Client: The target is pyrroloquinoline quinone biosynthesis protein PqqD, from Pseudomonadota.

Target sequence: MIGPDARPMLAKGVRLREDRVRGGHNLLAPEHVLRVNASSAAILALCDGARGIDEIAEILASTYQGERERIAQDVRALLADLMARRLVET

Starting nanobody: QVQLVESGGGLVQAGDSLRLSCAASGLVSRISQMGWFRQAPGREREFVASIEVNSGITYGTDSVKGRFAISRDNAKNTMYLQMNSLKPEDTAVYYCAAQRLFNIDDDYDYWGQGTQVTVSS

The predicted pose of the binder on its target:
């Protein structure tokens, strides 16, 4: 469960790299590689330990055609999944 | 829910051109990327080309580079694949596919039914 004051960031040793051949991005961890699409990578690029979920959603609402609340729900769902995989921390 | 409908396939001669279309409908605001894949008999489905909806950045596999061009009309939510200098090796069923926003895997979530392209020598 991600609290309202959470400031997510990539877990230690996890990096995000663009795949310029096929598009998308690789989320590189010591144990494995996970591919993510461009919009999920945009969320992760804002996960710097300094931004809350509402701020991330506000920034993304200016880029993607969607309501801020819906984007915030999608951000929370993605981050909850990545936290379960130990790729994101709060 | 997003529906994808391909059109423009057919039988042509080597060296000819075709333009495939893929019309997207439904919750199209939730699409982040659209792409074309193809599958020839007895072969695995392979990536051909894709386009990011927001940025317009395009990607394409080496075997079609310089011959195929992908584009999108945002107002019509329609993606195109212009196929020039067609070869018999391009014979396949071509599928339109789309990724939803904020997908965790690089999987395409929505698929069309496919359109047959046959290139005779």
């Amino acid at each position: 469960m991600i609290g309202p004051d959470a400031r997510p960031m990539l877990a230690k040793g996890v990096r995000l790299r663009e795949d310029r051949v096929r598009g998308g991005h690789n989320l590189l961890a010591p144990e494995h590689v996970l591919r993510v699409n461009a919009s999920s990578a945009a969320i992760l690029a804002l996960c710097d330990g300094a931004r809350g979920i509402d701020e991330i959603a506000e920034i993304l609402a200016s880029t993607y055609q969607g309501e801020r609340e819906r984007i915030a729900q999608d951000v929370r769902a993605l981050l909850a999944d990545l936290m379960a995989r130990r790729l994101v921390e709060t | 829910q997003v529906q994808l409908v391909e059109s423009g396939g057919g039988l042509v001669q080597a060296g000819d051109s075709l333009r495939l279309s893929c019309a997207a409908s439904g919750l199209v605001s939730r699409i982040s990327q659209m792409g074309w894949f193809r599958q020839a008999p007895g072969r695995e489905r392979e990536f051909v080309a894709s386009i990011e909806v927001n940025s317009g950045i395009t990607y394409g596999t080496d075997s079609v580079k310089g011959r195929f061009a992908i584009s999108r009309d945002n107002a019509k939510n329609t993606m195109y694949l212009q196929m020039n200098s067609l070869k018999p090796e391009d014979t396949a069923v071509y599928y339109c596919a789309a990724q939803r926003l904020f997908n965790i895997d690089d999987d395409y979530d929505y698929w069309g039914q496919g359109t047959q392209v046959t290139v005779s020598s």

Consultant: All structures and outcomes here are computed predictions, with no binding measured.

Client: What does the binder mutation N54→L do to binding?

Consultant: It strengthens predicted binding, and this candidate becomes the reference, the design to build on. In CDR2, N54 rests against target Y64; leucine keeps that contact and adds target T63. A nonpolar side chain probably suits that aromatic patch.

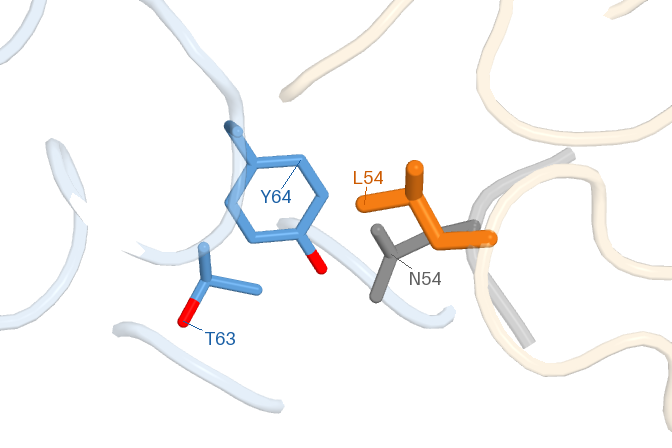
N54→L beside target T63 and Y64, with the old side chain gray, the new one orange and target residues blue. Dashes in these pictures mark polar contacts in a single prediction; only those that persist from model to model count as bonds in the text.

Client: Is binding increased, decreased or unchanged by S32→D?

Consultant: Increased, in the model, so it carries forward. In CDR1, serine only grazes target N37 and S39. Aspartate sits against N37 and hydrogen-bonds to the side chain and backbone of S39, plausibly a good match of acceptor to donors.

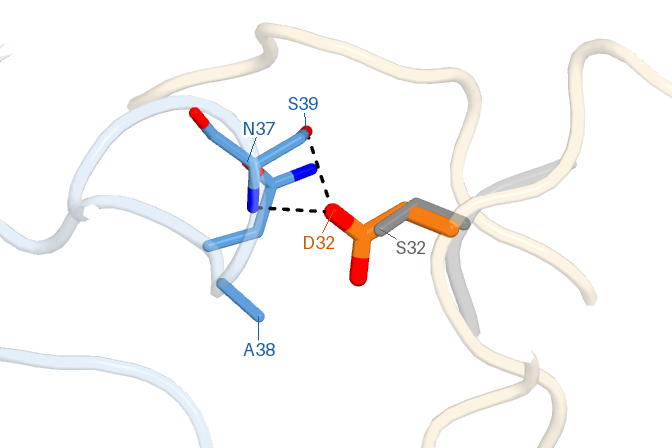
S32→D with target N37, A38 and S39.

Client: How do Q99→R and F102→Y together affect the bound state?

Consultant: It is predicted to be greatly destabilised, so the reference stands. In CDR3, arginine touches target N37 but loses glutamine's hydrogen bond to it, while tyrosine loses phenylalanine's contact with target I71. This candidate alone cannot separate the effects.

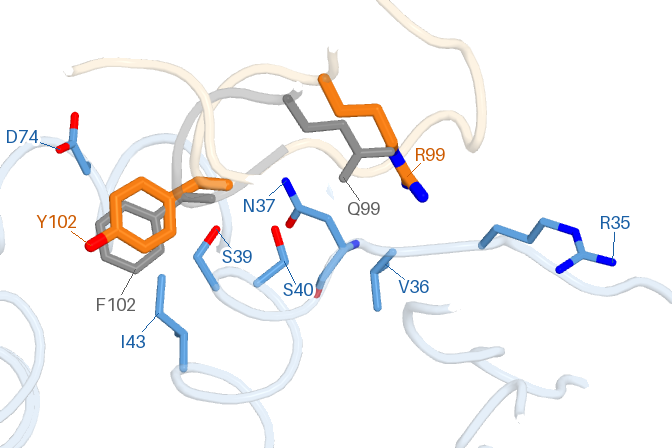
Q99→R and F102→Y with target N37, S39, I43 and D74.

Client: Is F102→I likely to hurt the interaction?

Consultant: Yes, it is expected to, so F102 stays. Isoleucine keeps target I43 and D74 and reaches L78, but no longer packs against S39 or I71. A smaller, branched side chain may fill this site less well than a ring.

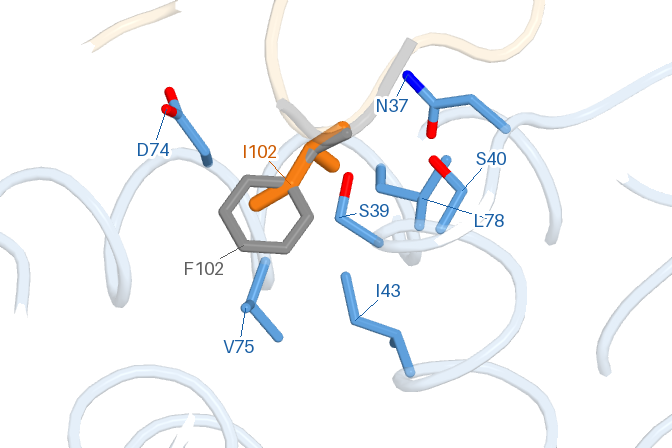
F102→I with target S39, I43, D74 and L78.

Client: Give me a call on D32→S with Y59→L: keep, cut or indifferent?

Consultant: Cut; predicted binding worsens sharply. Serine hydrogen-bonds to target N37 but gives up the bonds to S39. In CDR2, Y59 lies against target R22 and G23, whereas leucine scarcely reaches R22. Either loss could contribute.

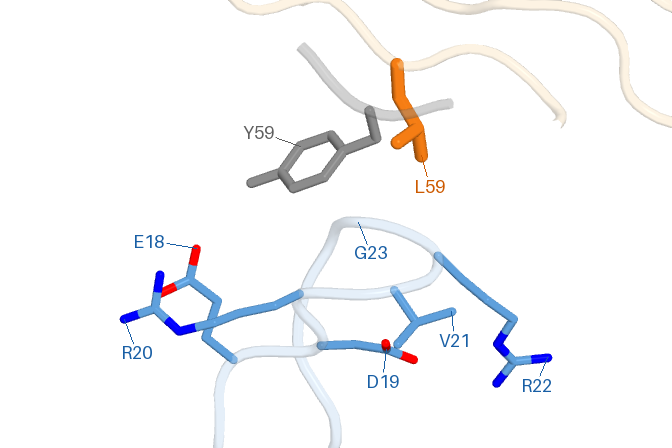
Y59→L with target R22 and G23.

Client: What does N103→K do to binding?

Consultant: It strengthens modelled binding and joins the reference. This CDR3 position keeps its backbone hydrogen bonds to target N37 and S40. Lysine also lays its long side chain against N37, which may explain the gain.

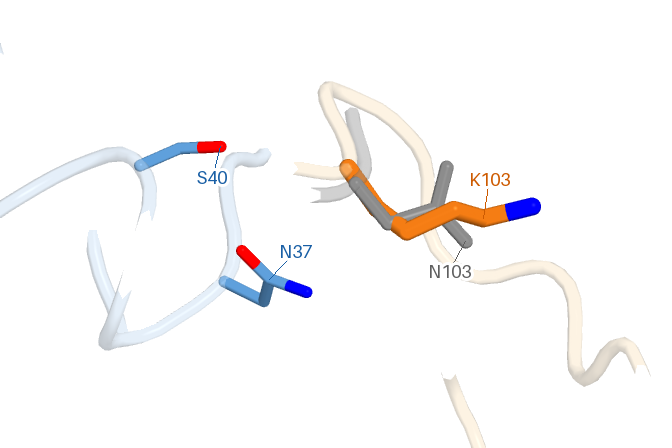
N103→K with target N37 and S40.

Client: Classify the effect of L54→I on binding.

Consultant: Essentially unchanged in the prediction, so leucine stays. Both isomers touch target Y64, which seems to accept either shape.

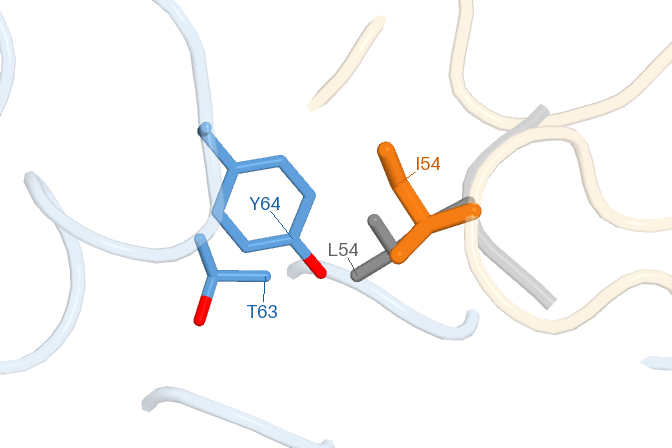
L54→I with target T63 and Y64.

Client: How would you characterise the impact of R30→K with D105→N?

Consultant: The computed bound state is about the same, and neither is adopted. In CDR1, lysine loses arginine's packing with target R70 but remains near that like charge. In CDR3, position 105 bonds to target R35 backbone to backbone, which asparagine does too.

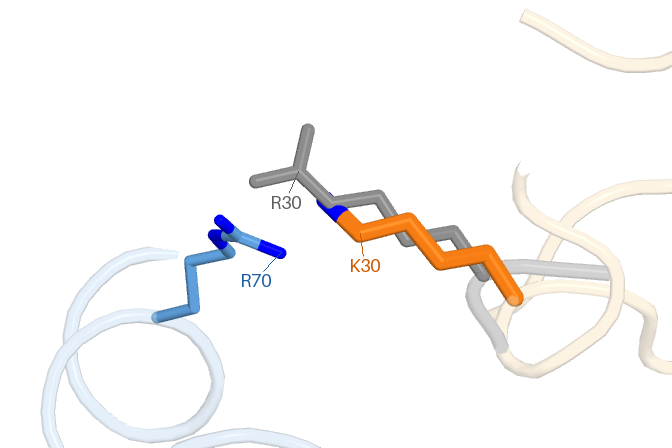
R30→K with target R70.

Client: Is L101→E likely to hurt?

Consultant: Yes, the predicted interaction weakens, so L101 stays. This CDR3 leucine touches target S39 and Y64. Glutamate loses Y64 and brings a negative charge near target D74, while binder F102 loses target I71. Lost packing and repulsion are both plausible causes.

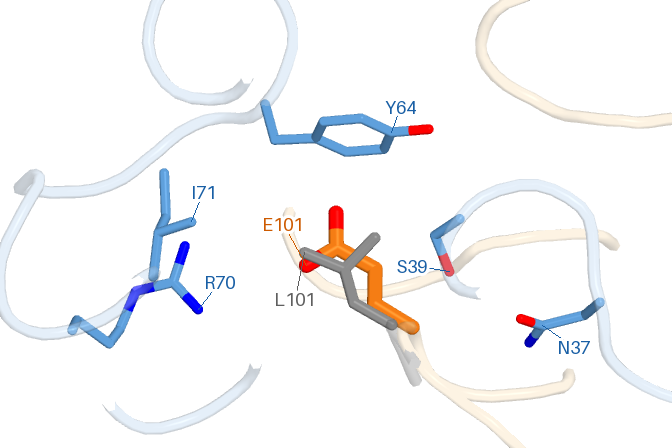
L101→E with target S39, Y64 and I71.

Client: Keep, cut or indifferent on F102→Y alone?

Consultant: Indifferent; predicted binding is flat, and F102 remains. Tyrosine retains target S39, I43 and D74 but loses I71, while binder R30 trades packing against target R70 for a salt bridge to D74. This tolerance suggests that Q99→R, or the combination, caused the earlier large drop.

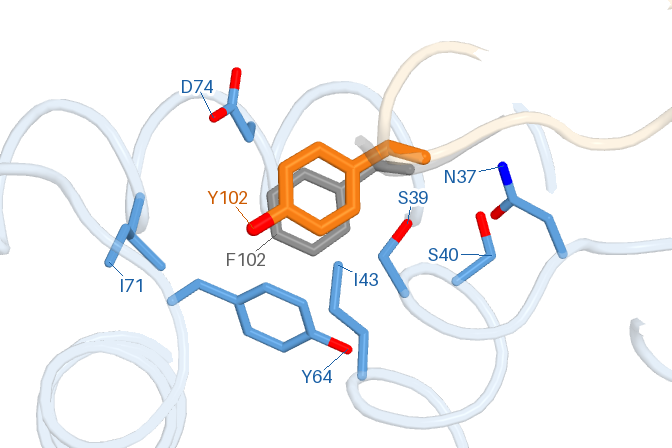
F102→Y with target S39, I43, I71 and D74.

Client: What does I104→L do to binding?

Consultant: Nothing notable; modelled binding holds steady, so I104 stays. This CDR3 residue nestles among target L34, V36, L78 and L82. Leucine covers the same hydrophobic patch and adds target D81, without evident benefit.

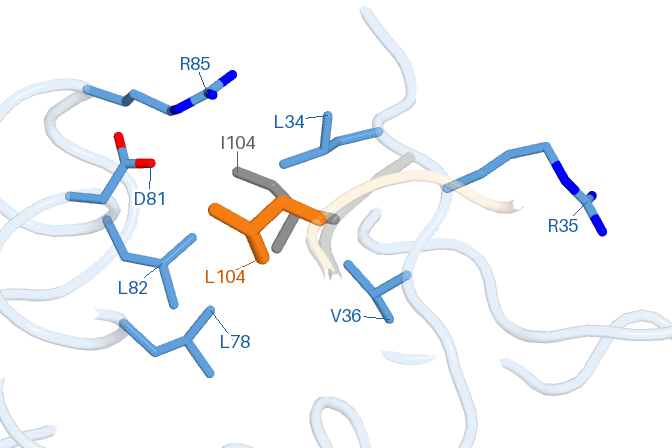
I104→L with target L34, V36, L78, D81 and L82.

Client: Is binding increased, decreased or unchanged by K103→S?

Consultant: About unchanged, by prediction, and K103 remains. Serine keeps the backbone bonds to target N37 and S40 but loses the packing against N37, while binder D105 gains a salt bridge to target R85. That may compensate, or lysine's packing may matter less than it seemed.

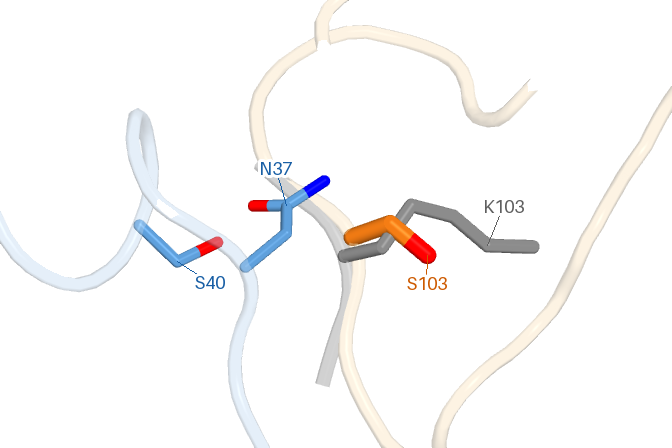
K103→S with target N37 and S40.

Client: How does D32→F affect the bound state?

Consultant: It is strongly destabilised in the model, so D32 stays. Phenylalanine touches target N37, A38, S39 and Y64, but cannot make aspartate's hydrogen bonds to S39. Binder K103 also loses its backbone bonds to N37, suggesting that the bulky ring disturbs the neighbouring polar network.

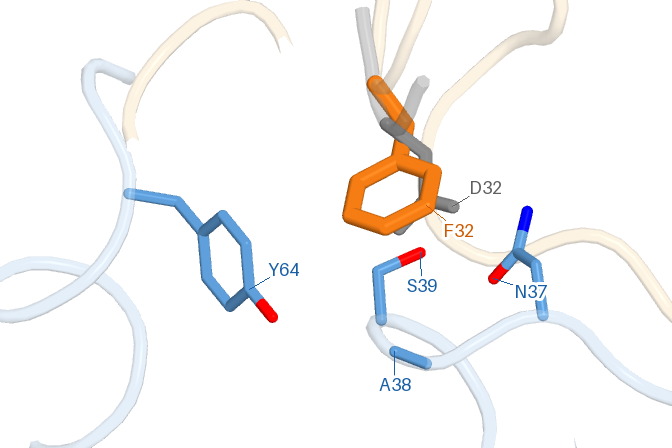
D32→F with target N37, A38, S39 and Y64.

Client: Are I57→K and D105→G together likely to hurt?

Consultant: No, they are predicted to help, and both enter the reference. In CDR2, I57 has no lasting target contact, whereas lysine forms a salt bridge with target E18. Glycine preserves the backbone bond to target R35, though binder I104 loses target V36. The new charge pair is an appealing explanation, but neither mutation is tested alone.

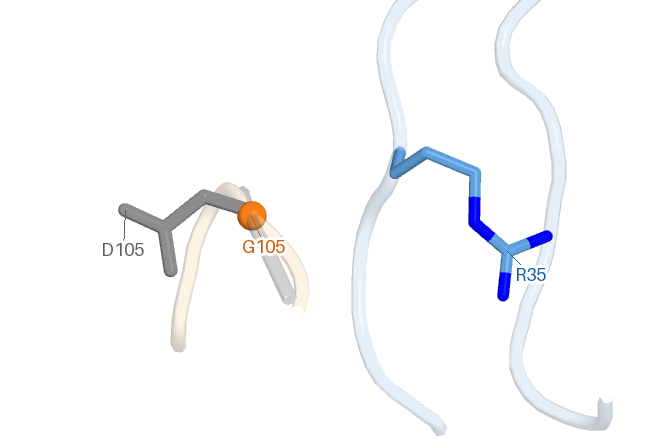
D105→G with target R35.

Client: What is your call on F102→Y in this reference?

Consultant: Indifferent; computed binding is again flat, so F102 stays. Tyrosine once more loses target I71 as binder R30 gains a salt bridge to target D74. Either ring appears acceptable.

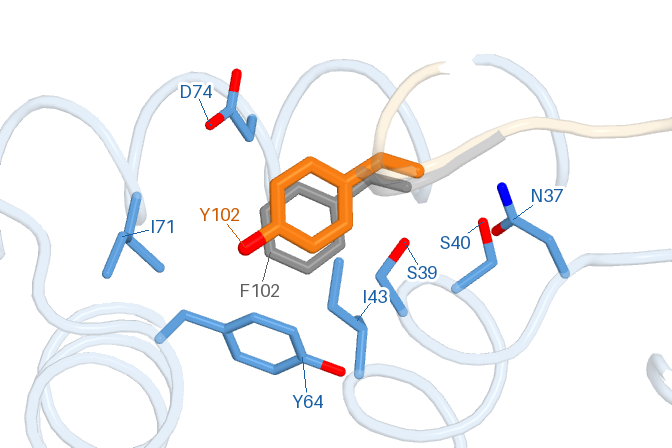
F102→Y with target I43, Y64, I71 and D74.

Client: What do S29→R and L54→V do to binding?

Consultant: They strengthen predicted binding, and both carry forward. In CDR1, arginine touches target Q65 as serine does, and valine keeps leucine's contact with target Y64. The gains lie elsewhere: binder R30 forms a salt bridge with target D74, binder D32 hydrogen-bonds to target N37, and binder E52 meets target A38. The loops may settle differently, but neither mutation can take sole credit.

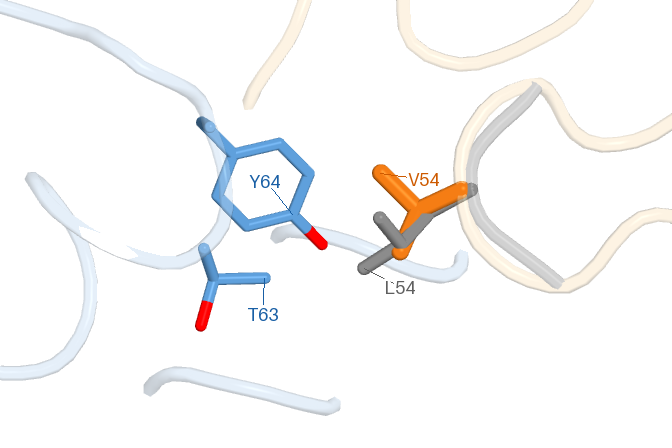
L54→V with target T63 and Y64.

Client: Classify the effect of I104→L with G105→N.

Consultant: Expected binding is about unchanged, so neither is adopted. Leucine adds target V36, and asparagine keeps the backbone bond to target R35. Target N37 gains packing from binder K103 but loses a hydrogen bond from binder D32 and packing from binder Q99. These shifts may cancel.

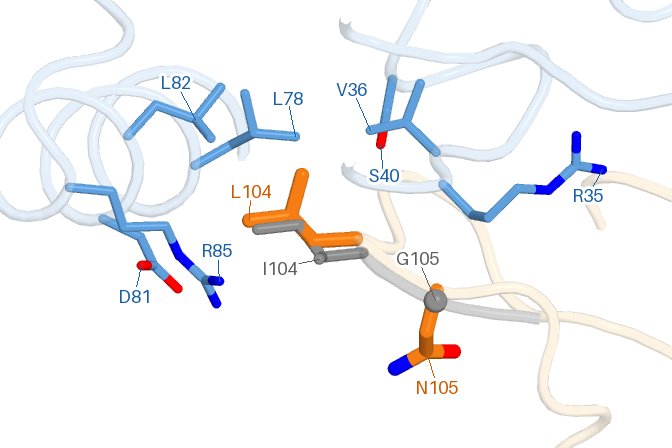
I104→L and G105→N with target R35, V36, L78 and L82.

Client: Which candidate is best overall?

Consultant: The one carrying S29→R, S32→D, N54→V, I57→K, N103→K and D105→G. It is predicted to bind far better than the starting nanobody, with a confidently modelled interface.

Final sequence: QVQLVESGGGLVQAGDSLRLSCAASGLVRRIDQMGWFRQAPGREREFVASIEVVSGKTYGTDSVKGRFAISRDNAKNTMYLQMNSLKPEDTAVYYCAAQRLFKIGDDYDYWGQGTQVTVSS

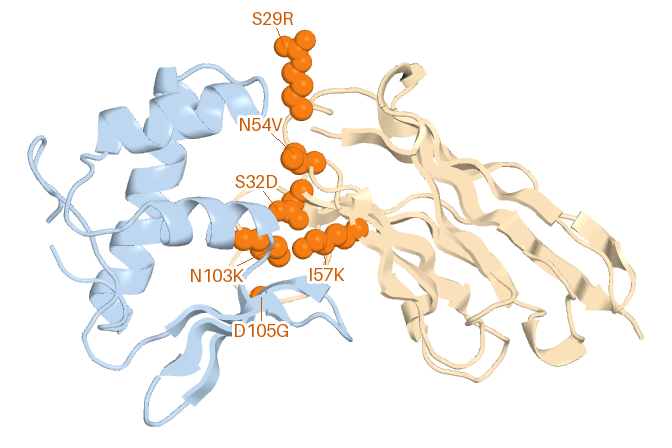
The final complex, with the target pale blue, the binder pale orange and side chains that differ from the start as orange spheres.

Client: What does this target want from a binder?

Consultant: The predictions favor hydrogen bonds around target N37, S39 and S40, supplied by binder D32, Q99 and the CDR3 backbone. Around that network they favor hydrophobic binder residues: an aliphatic side chain at 54 and leucine at 101 against target Y64, phenylalanine or tyrosine at 102 against target I43, and isoleucine or leucine at 104 against target L34, L78 and L82.

Binder positions 103 and 105 bond through the backbone and allow more variety, although lysine fares better than asparagine at 103. The best model also pairs binder K57 with target E18, binder D106 with target R35 and binder Y59 with target R22, though their separate contributions are unknown.

In the binder, the predictions argue against a bulky ring at 32, a negative charge at 101, isoleucine at 102 and, less certainly, arginine at 99.